Interviewer: The target is the bacterial CRISPR-associated endoribonuclease Cas2: MIYIVTYDIRFDKTNDSRAQKRLREVSRVLQDFGLRRQRSVFECILEADRLELLKKRILRVIDRKRDSIRIYPLCEKCLKKTIVQGIGEIITIQEYEIV

The starting minibinder is: GIREEVRKLLEEAEKAYEKVRKMDPREAAIKARRLLDIVRQLMQMLEDNSGPDIGKSYYALMKRLIELRRKIRKIIRAAQ

Co-folded model of the target and the binder:
Amino acid sequence: MIYIVTYDIRFDKTNDSRAQKRLREVSRVLQDFGLRRQRSVFECILEADRLELLKKRILRVIDRKRDSIRIYPLCEKCLKKTIVQGIGEIITIQEYEIV
Amino acid sequence: GIREEVRKLLEEAEKAYEKVRKMDPREAAIKARRLLDIVRQLMQMLEDNSGPDIGKSYYALMKRLIELRRKIRKIIRAAQ
Repeated sequence: MIYIVTYDIRFDKTNDSRAQKRLREVSRVLQDFGLRRQRSVFECILEADRLELLKKRILRVIDRKRDSIRIYPLCEKCLKKTIVQGIGEIITIQEYEIV
Repeated sequence: GIREEVRKLLEEAEKAYEKVRKMDPREAAIKARRLLDIVRQLMQMLEDNSGPDIGKSYYALMKRLIELRRKIRKIIRAAQ
């Protein structure tokens, strides 16, 4: 099954180090499950057990009162019809990766 | 074609991973970082050569690449 995972980490001010840490940790978790397509968007190819693990690991790192995560199930047929405008076809997979 | 070349190189990278995971942690981390770069390049090759008609083989190969990347990243993290 394919899942589009989007996240929105709330910053209260510029230089919010706690929010910056949450942003990095969400990214670090998601890099174990999928490909970054945009700054806060991942495409993940997962079975049900891996999806449940992803959900648990995300909940450990976000602030539930400040942050939001959306996980959209998407069929393969629908994903093939994705429209990309701008630089999306040239994005280097490694641009935002951390270990 | 390019898909078959990626498949062959992925098999080589998976074999290299099995050797690296058995090395002692310091050597493993060094080798794992180099292997990670190779995996990233394979992902990019597959992505660059996937047009609007993405086939089932793309997803199967990409899933294997993501899993291999995860395992390599685990080796690197364990040495930090």

All structures and binding effects here are computed, not measured. What does D37N/Y58F/K63Q/R77K do to the binder?

Designer: Binder Y58 hydrogen-bonds to target R37, K63 and R77 form salt bridges with target E47 and D32, and D37 has no steady partner. Predicted affinity falls sharply, and no reliable pose emerges. Losing the Y58 hydroxyl and the K63 charge may contribute.

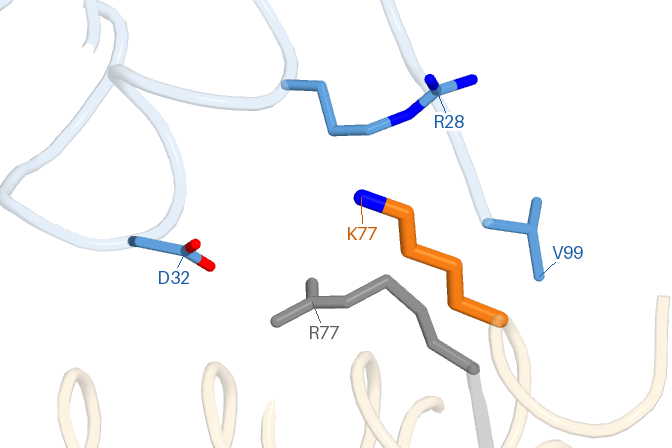
R77K is shown near target R28, D32 and V99, with the old side chain gray, the new one orange and target residues blue. Dashes in these pictures mark polar contacts in a single prediction; some don't hold up in repeat predictions, and the text doesn't count them.

Interviewer: What about D37L/R70K/Q80M?

Designer: Binder R70 rests against target D32, near the like-charged R50. Binder Q80 grazes target V99, and D37 is free. The candidate badly underperforms in silico. Binder K70 keeps the same neighbors and R40 gains packing against target E97, but binder R77 loses its salt bridge to target D32, which may be part of the cost.

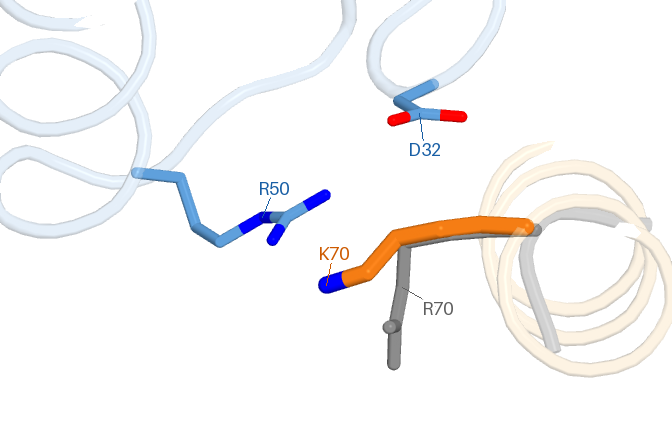
R70K is shown beside target D32 and R50.

Interviewer: And L36V/K56Y/Y58N/R73H?

Designer: Binder R73 hydrogen-bonds to the target backbone at R28 and I98 and pairs with target D32. Binder Y58 bonds to target R37, K56 brushes target E76, and L36 has no lasting contact. The set is predicted to be very damaging, leaving the pose uncertain. Histidine, shorter and mostly neutral, probably cannot reproduce arginine's network.

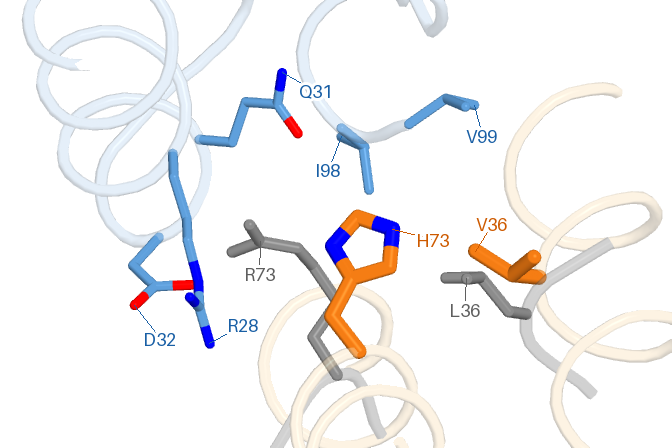
R73H and L36V appear with target R28, Q31, D32 and I98.

Interviewer: How does K63Q/R73Q/I76L/Q80E fare?

Designer: Binder K63 and R73 pair with target E47 and D32, while I76 and, faintly, Q80 touch target V99. Predicted affinity drops steeply, with no dependable pose. Removing positive charges that face acidic residues is a plausible cause.

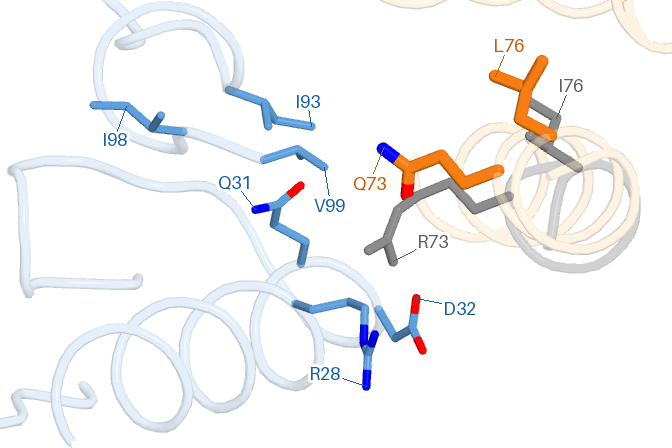
R73Q and I76L appear with target Q31, D32, I98 and V99.

Interviewer: What happens with E47D/I54V/R70G/R73H?

Designer: The binder's E47 pairs with target R37, its I54 backbone bonds to target K80, and both arginines meet target D32. This is predicted to be very harmful, and the binder finds no convincing placement. Glycine may weaken helix 3 while histidine disrupts the bonds at position 73.

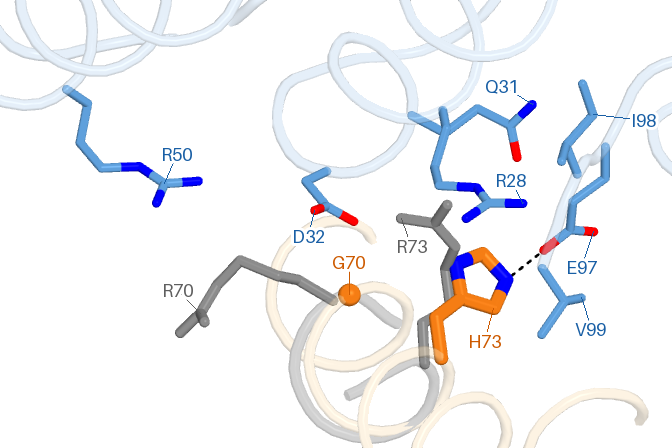
R73H and R70G are drawn with target R28, Q31, D32 and R50.

Interviewer: And K56R/K63N/R69Y/R77L?

Designer: Binder R69 hydrogen-bonds to the backbone of target Q31 and G34. Binder K63 and R77 make their salt bridges, and K56 skims target E76. The candidate underperforms heavily in silico, without a trustworthy pose. It may suffer from giving up charge pairing and backbone bonds together.

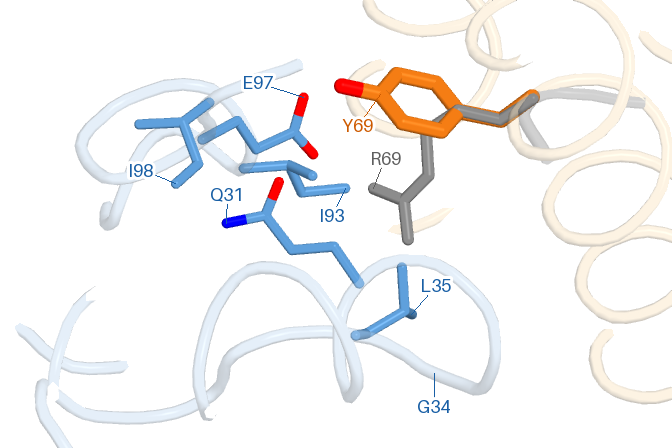
R69Y, laid onto the earlier design's pose, is shown near target Q31, G34 and L35.

Interviewer: What does R40Q/R69H/R70W do?

Designer: Binder R40 lightly touches target E97, R69 holds the target backbone, and R70 lies against target D32. Predicted affinity falls a long way, and the pose is unresolved. Histidine may be too short to reach that backbone, though no replacement is isolated.

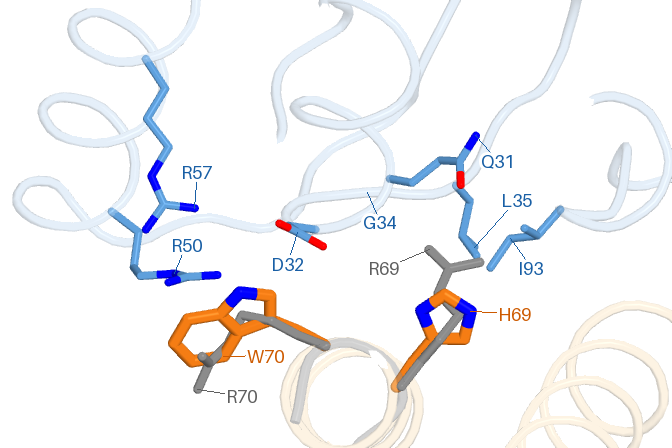
R69H and R70W appear with target Q31, D32, G34 and R50.

Interviewer: How about Q41L/E47M/K63A/I66F?

Designer: Binder I66 sits against target F33, G34 and L35. Binder E47 and K63 form salt bridges, and Q41 has no steady partner. The combination is predicted to be strongly deleterious, so the starting design remains the running best. No clear pose forms, perhaps because both bridging charges are gone.

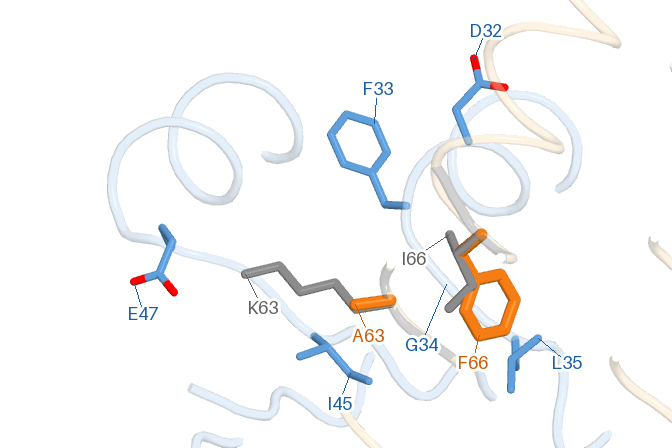
I66F and K63A, laid onto the earlier design's pose, appear with target F33, L35, I45 and E47.

Interviewer: And D37K/R40Y/M43I/D48K?

Designer: In binder helix 2, M43 contacts target L35 and I93, R40 grazes target E97, and neither aspartate has a stable contact. Predicted affinity rises, and this becomes the running best. Binder K37, Y40 and the unchanged L36 now gather against target Y96. Binder I43 keeps only target L35, and R73 gains a hydrogen bond to target Q31. Covering the target's aromatic ring probably helps, but the credit belongs to the set.

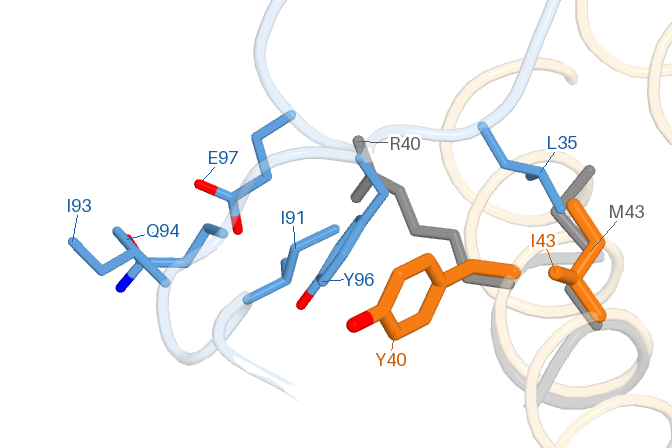
R40Y and M43I are shown with target L35, I93, Y96 and E97.

Interviewer: What about K63I/I66F/R73H/I76V?

Designer: Binder K63 meets target I45 and E47, I66 meets target G34 and L35, R73 has its network around target D32, and I76 touches target V99. The candidate greatly underperforms the running best in silico. Binder F66 packs more broadly, but I63 cannot form a salt bridge, and H73 hydrogen-bonds to target D32 without arginine's salt bridge or backbone bonds. The added packing apparently cannot offset these losses.

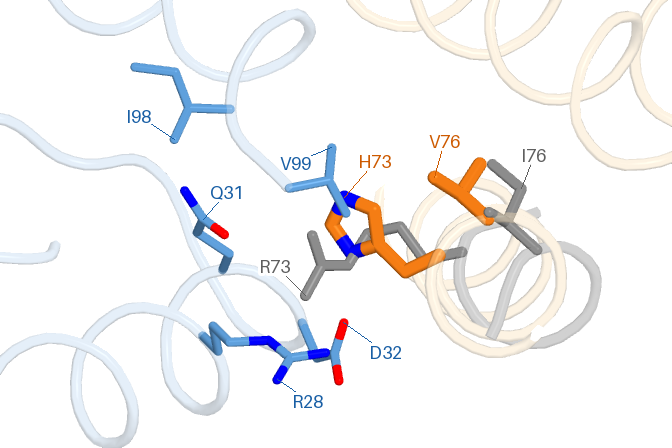
R73H and I76V appear with target Q31, D32 and V99.

Interviewer: How does R33I/K63V/R70Y compare?

Designer: Binder R33 brushes target E97 and V99, K63 meets target I45 and E47, and R70 touches target D32 near R50. These replacements are predicted to be harmful. Binder V63 and Y70 retain the packing, while I33 has no steady contact. Losing the salt bridge to target E47 may outweigh any relief from repulsion near target R50.

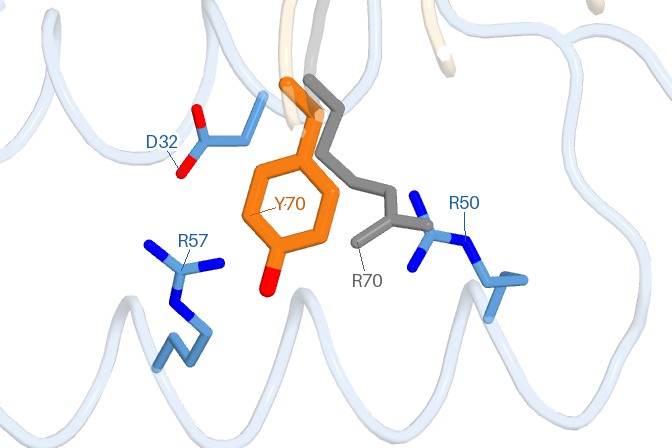
R70Y is drawn with target D32, R50 and R57.

Interviewer: And M62F/I66V/R69S/Q80I?

Designer: Binder M62 and I66 cover target L35, R69 bonds to the nearby target backbone, and Q80 skims target V99. Predicted affinity plunges, and no reliable pose remains. Serine probably lacks the reach for those bonds, and the resized hydrophobic side chains may fit poorly.

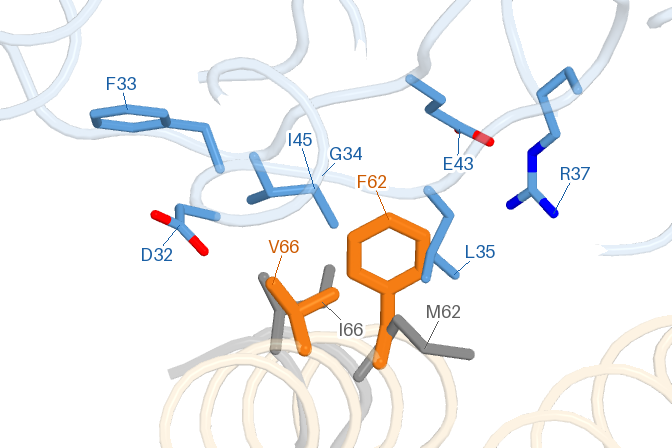
I66V and M62F appear with target F33, G34, L35 and I45.

Interviewer: What does E14N/E47D/E67D do?

Designer: Of these binder residues, only E47 steadily engages the target, pairing with its R37. The candidate is predicted to be beneficial and becomes the running best. Binder D47 keeps the salt bridge and touches target I90. Binder Y40 adds contacts with target T92 and E95, and R33 bonds to the backbone of target Y96. The shorter acid may let helix 2 settle closer, although the other replacements could contribute.

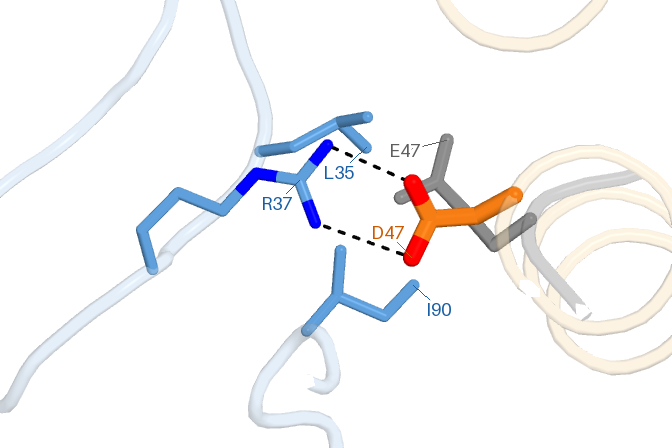
E47D is shown with target L35, R37 and I90.

Interviewer: And L46F/N49E/S50A/Y59F?

Designer: Binder Y59 nestles among target I2, I45, E76 and L79, while the others have no lasting contacts. This outperforms the running best in silico and takes its place. Binder F59 keeps the same neighbors, and Y40 gains a hydrogen bond to target Q31. However, binder R33 and I43 lose contacts, and R77 nears the like-charged target R57. Phenylalanine may suit the largely nonpolar patch, but the contacts do not clearly explain the gain.

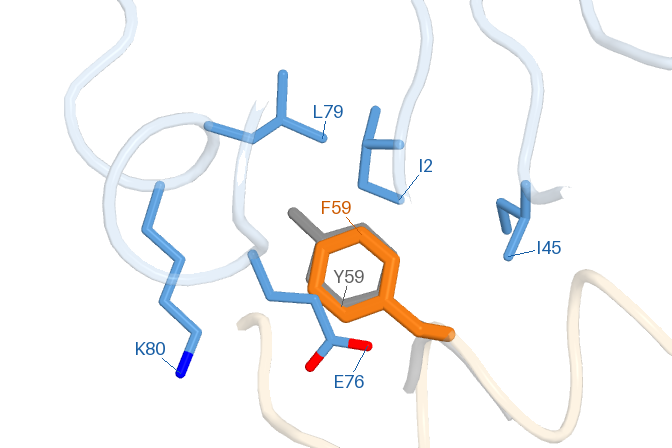
Y59F is drawn among target I2, I45, E76 and L79.

Interviewer: How about Y40N/F46L/K48E/F59Y?

Designer: Binder Y40 engages target Q31, E95 and Y96, K48 now pairs with target E89, F59 occupies its patch, and F46 is free. Predicted affinity falls. Binder N40 and E48 make no steady contacts, and L36 and K37 let go of target Y96, while binder Y59 retains the patch. The loosened helix 2 contacts seem the likeliest cause.

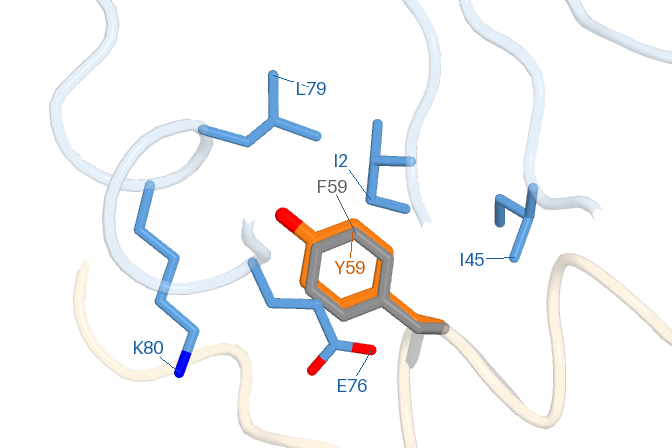
F59Y is drawn among target I2, I45, E76 and L79.

Interviewer: What happens with Q44N/G55Q/F59I/K63E?

Designer: Binder Q44 hydrogen-bonds to target T92, G55 grazes target K80, F59 fills its patch, and K63 leans on target I45. The set is predicted to be severely damaging. Binder N44 loses the bond, and I59 no longer reaches target I2 or L79. Shorter side chains probably leave gaps, and binder E63 may also be repelled by target E47.

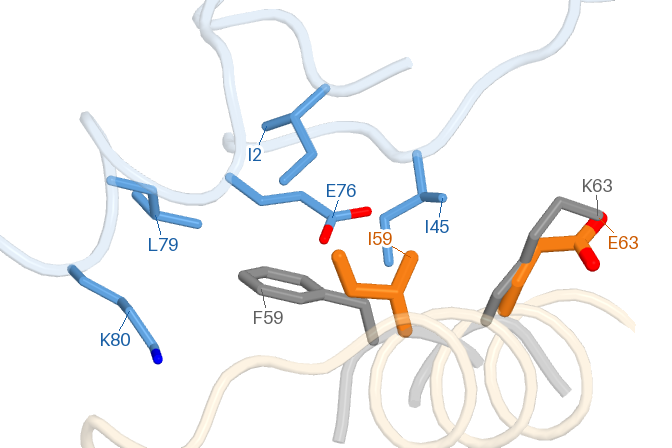
F59I and K63E appear with target I2, I45, E76 and L79.

Interviewer: And L36E/D47S/Y58F?

Designer: Binder L36 lies against target Y96, while D47 pairs with target R37 and Y58 just brushes it. Predicted affinity falls sharply, with no credible pose. Putting a charge into a nonpolar contact and removing a salt bridge could both be costly.

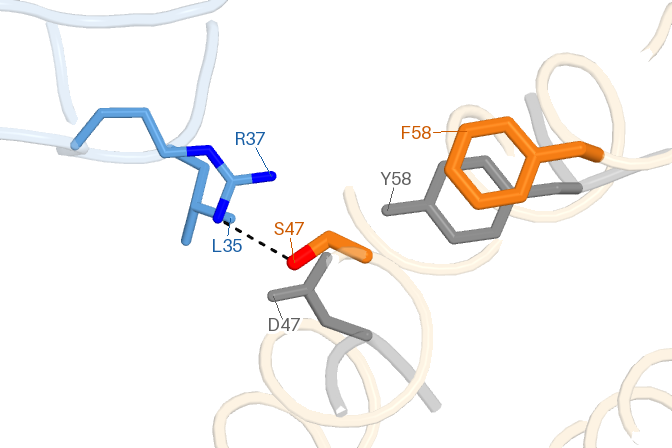
D47S and Y58F are shown with target L35 and R37.

Interviewer: Which design is best overall?

Designer: The one combining D37K/R40Y/M43I/D48K, E14N/E47D/E67D and L46F/N49E/S50A/Y59F. It far outperforms the start in silico, with a confidently predicted interface. Its sequence is: GIREEVRKLLEEANKAYEKVRKMDPREAAIKARRLLKIVYQLIQMFDKEAGPDIGKSYFALMKRLIDLRRKIRKIIRAAQ

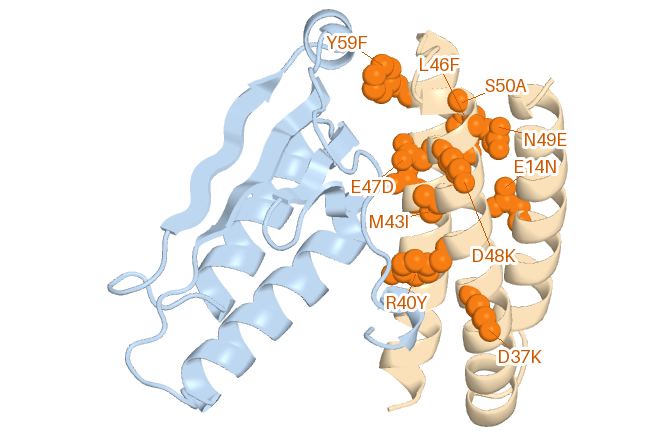
The final complex shows the target in pale blue and the binder in pale orange, with side chains that differ from the start as orange spheres.

Interviewer: What does this target want from a binder?

Designer: On binder helix 3, the predictions favor arginines at 69, 73 and 77, long enough to hydrogen-bond to the target backbone, with the latter two also pairing with target D32. They also favor nonpolar packing: an aromatic ring at binder 59 against target I2, I45 and L79, binder M62 and I66 over target L35, and binder I76 on target V99.

On helix 2, they favor binder L36, K37 and Y40 around target Y96, and Q44 bonded to target T92. Charges are complementary, with an acid at binder 47 facing target R37 and a lysine at binder 48 facing target E89.

They disfavor shortening those arginines, removing or reversing paired charges, and replacing the rings at binder 40 and 59 with smaller side chains. Every candidate that replaces binder K63 or R70 also underperforms in silico. Because the replacements always come in groups, each single-position preference remains an inference.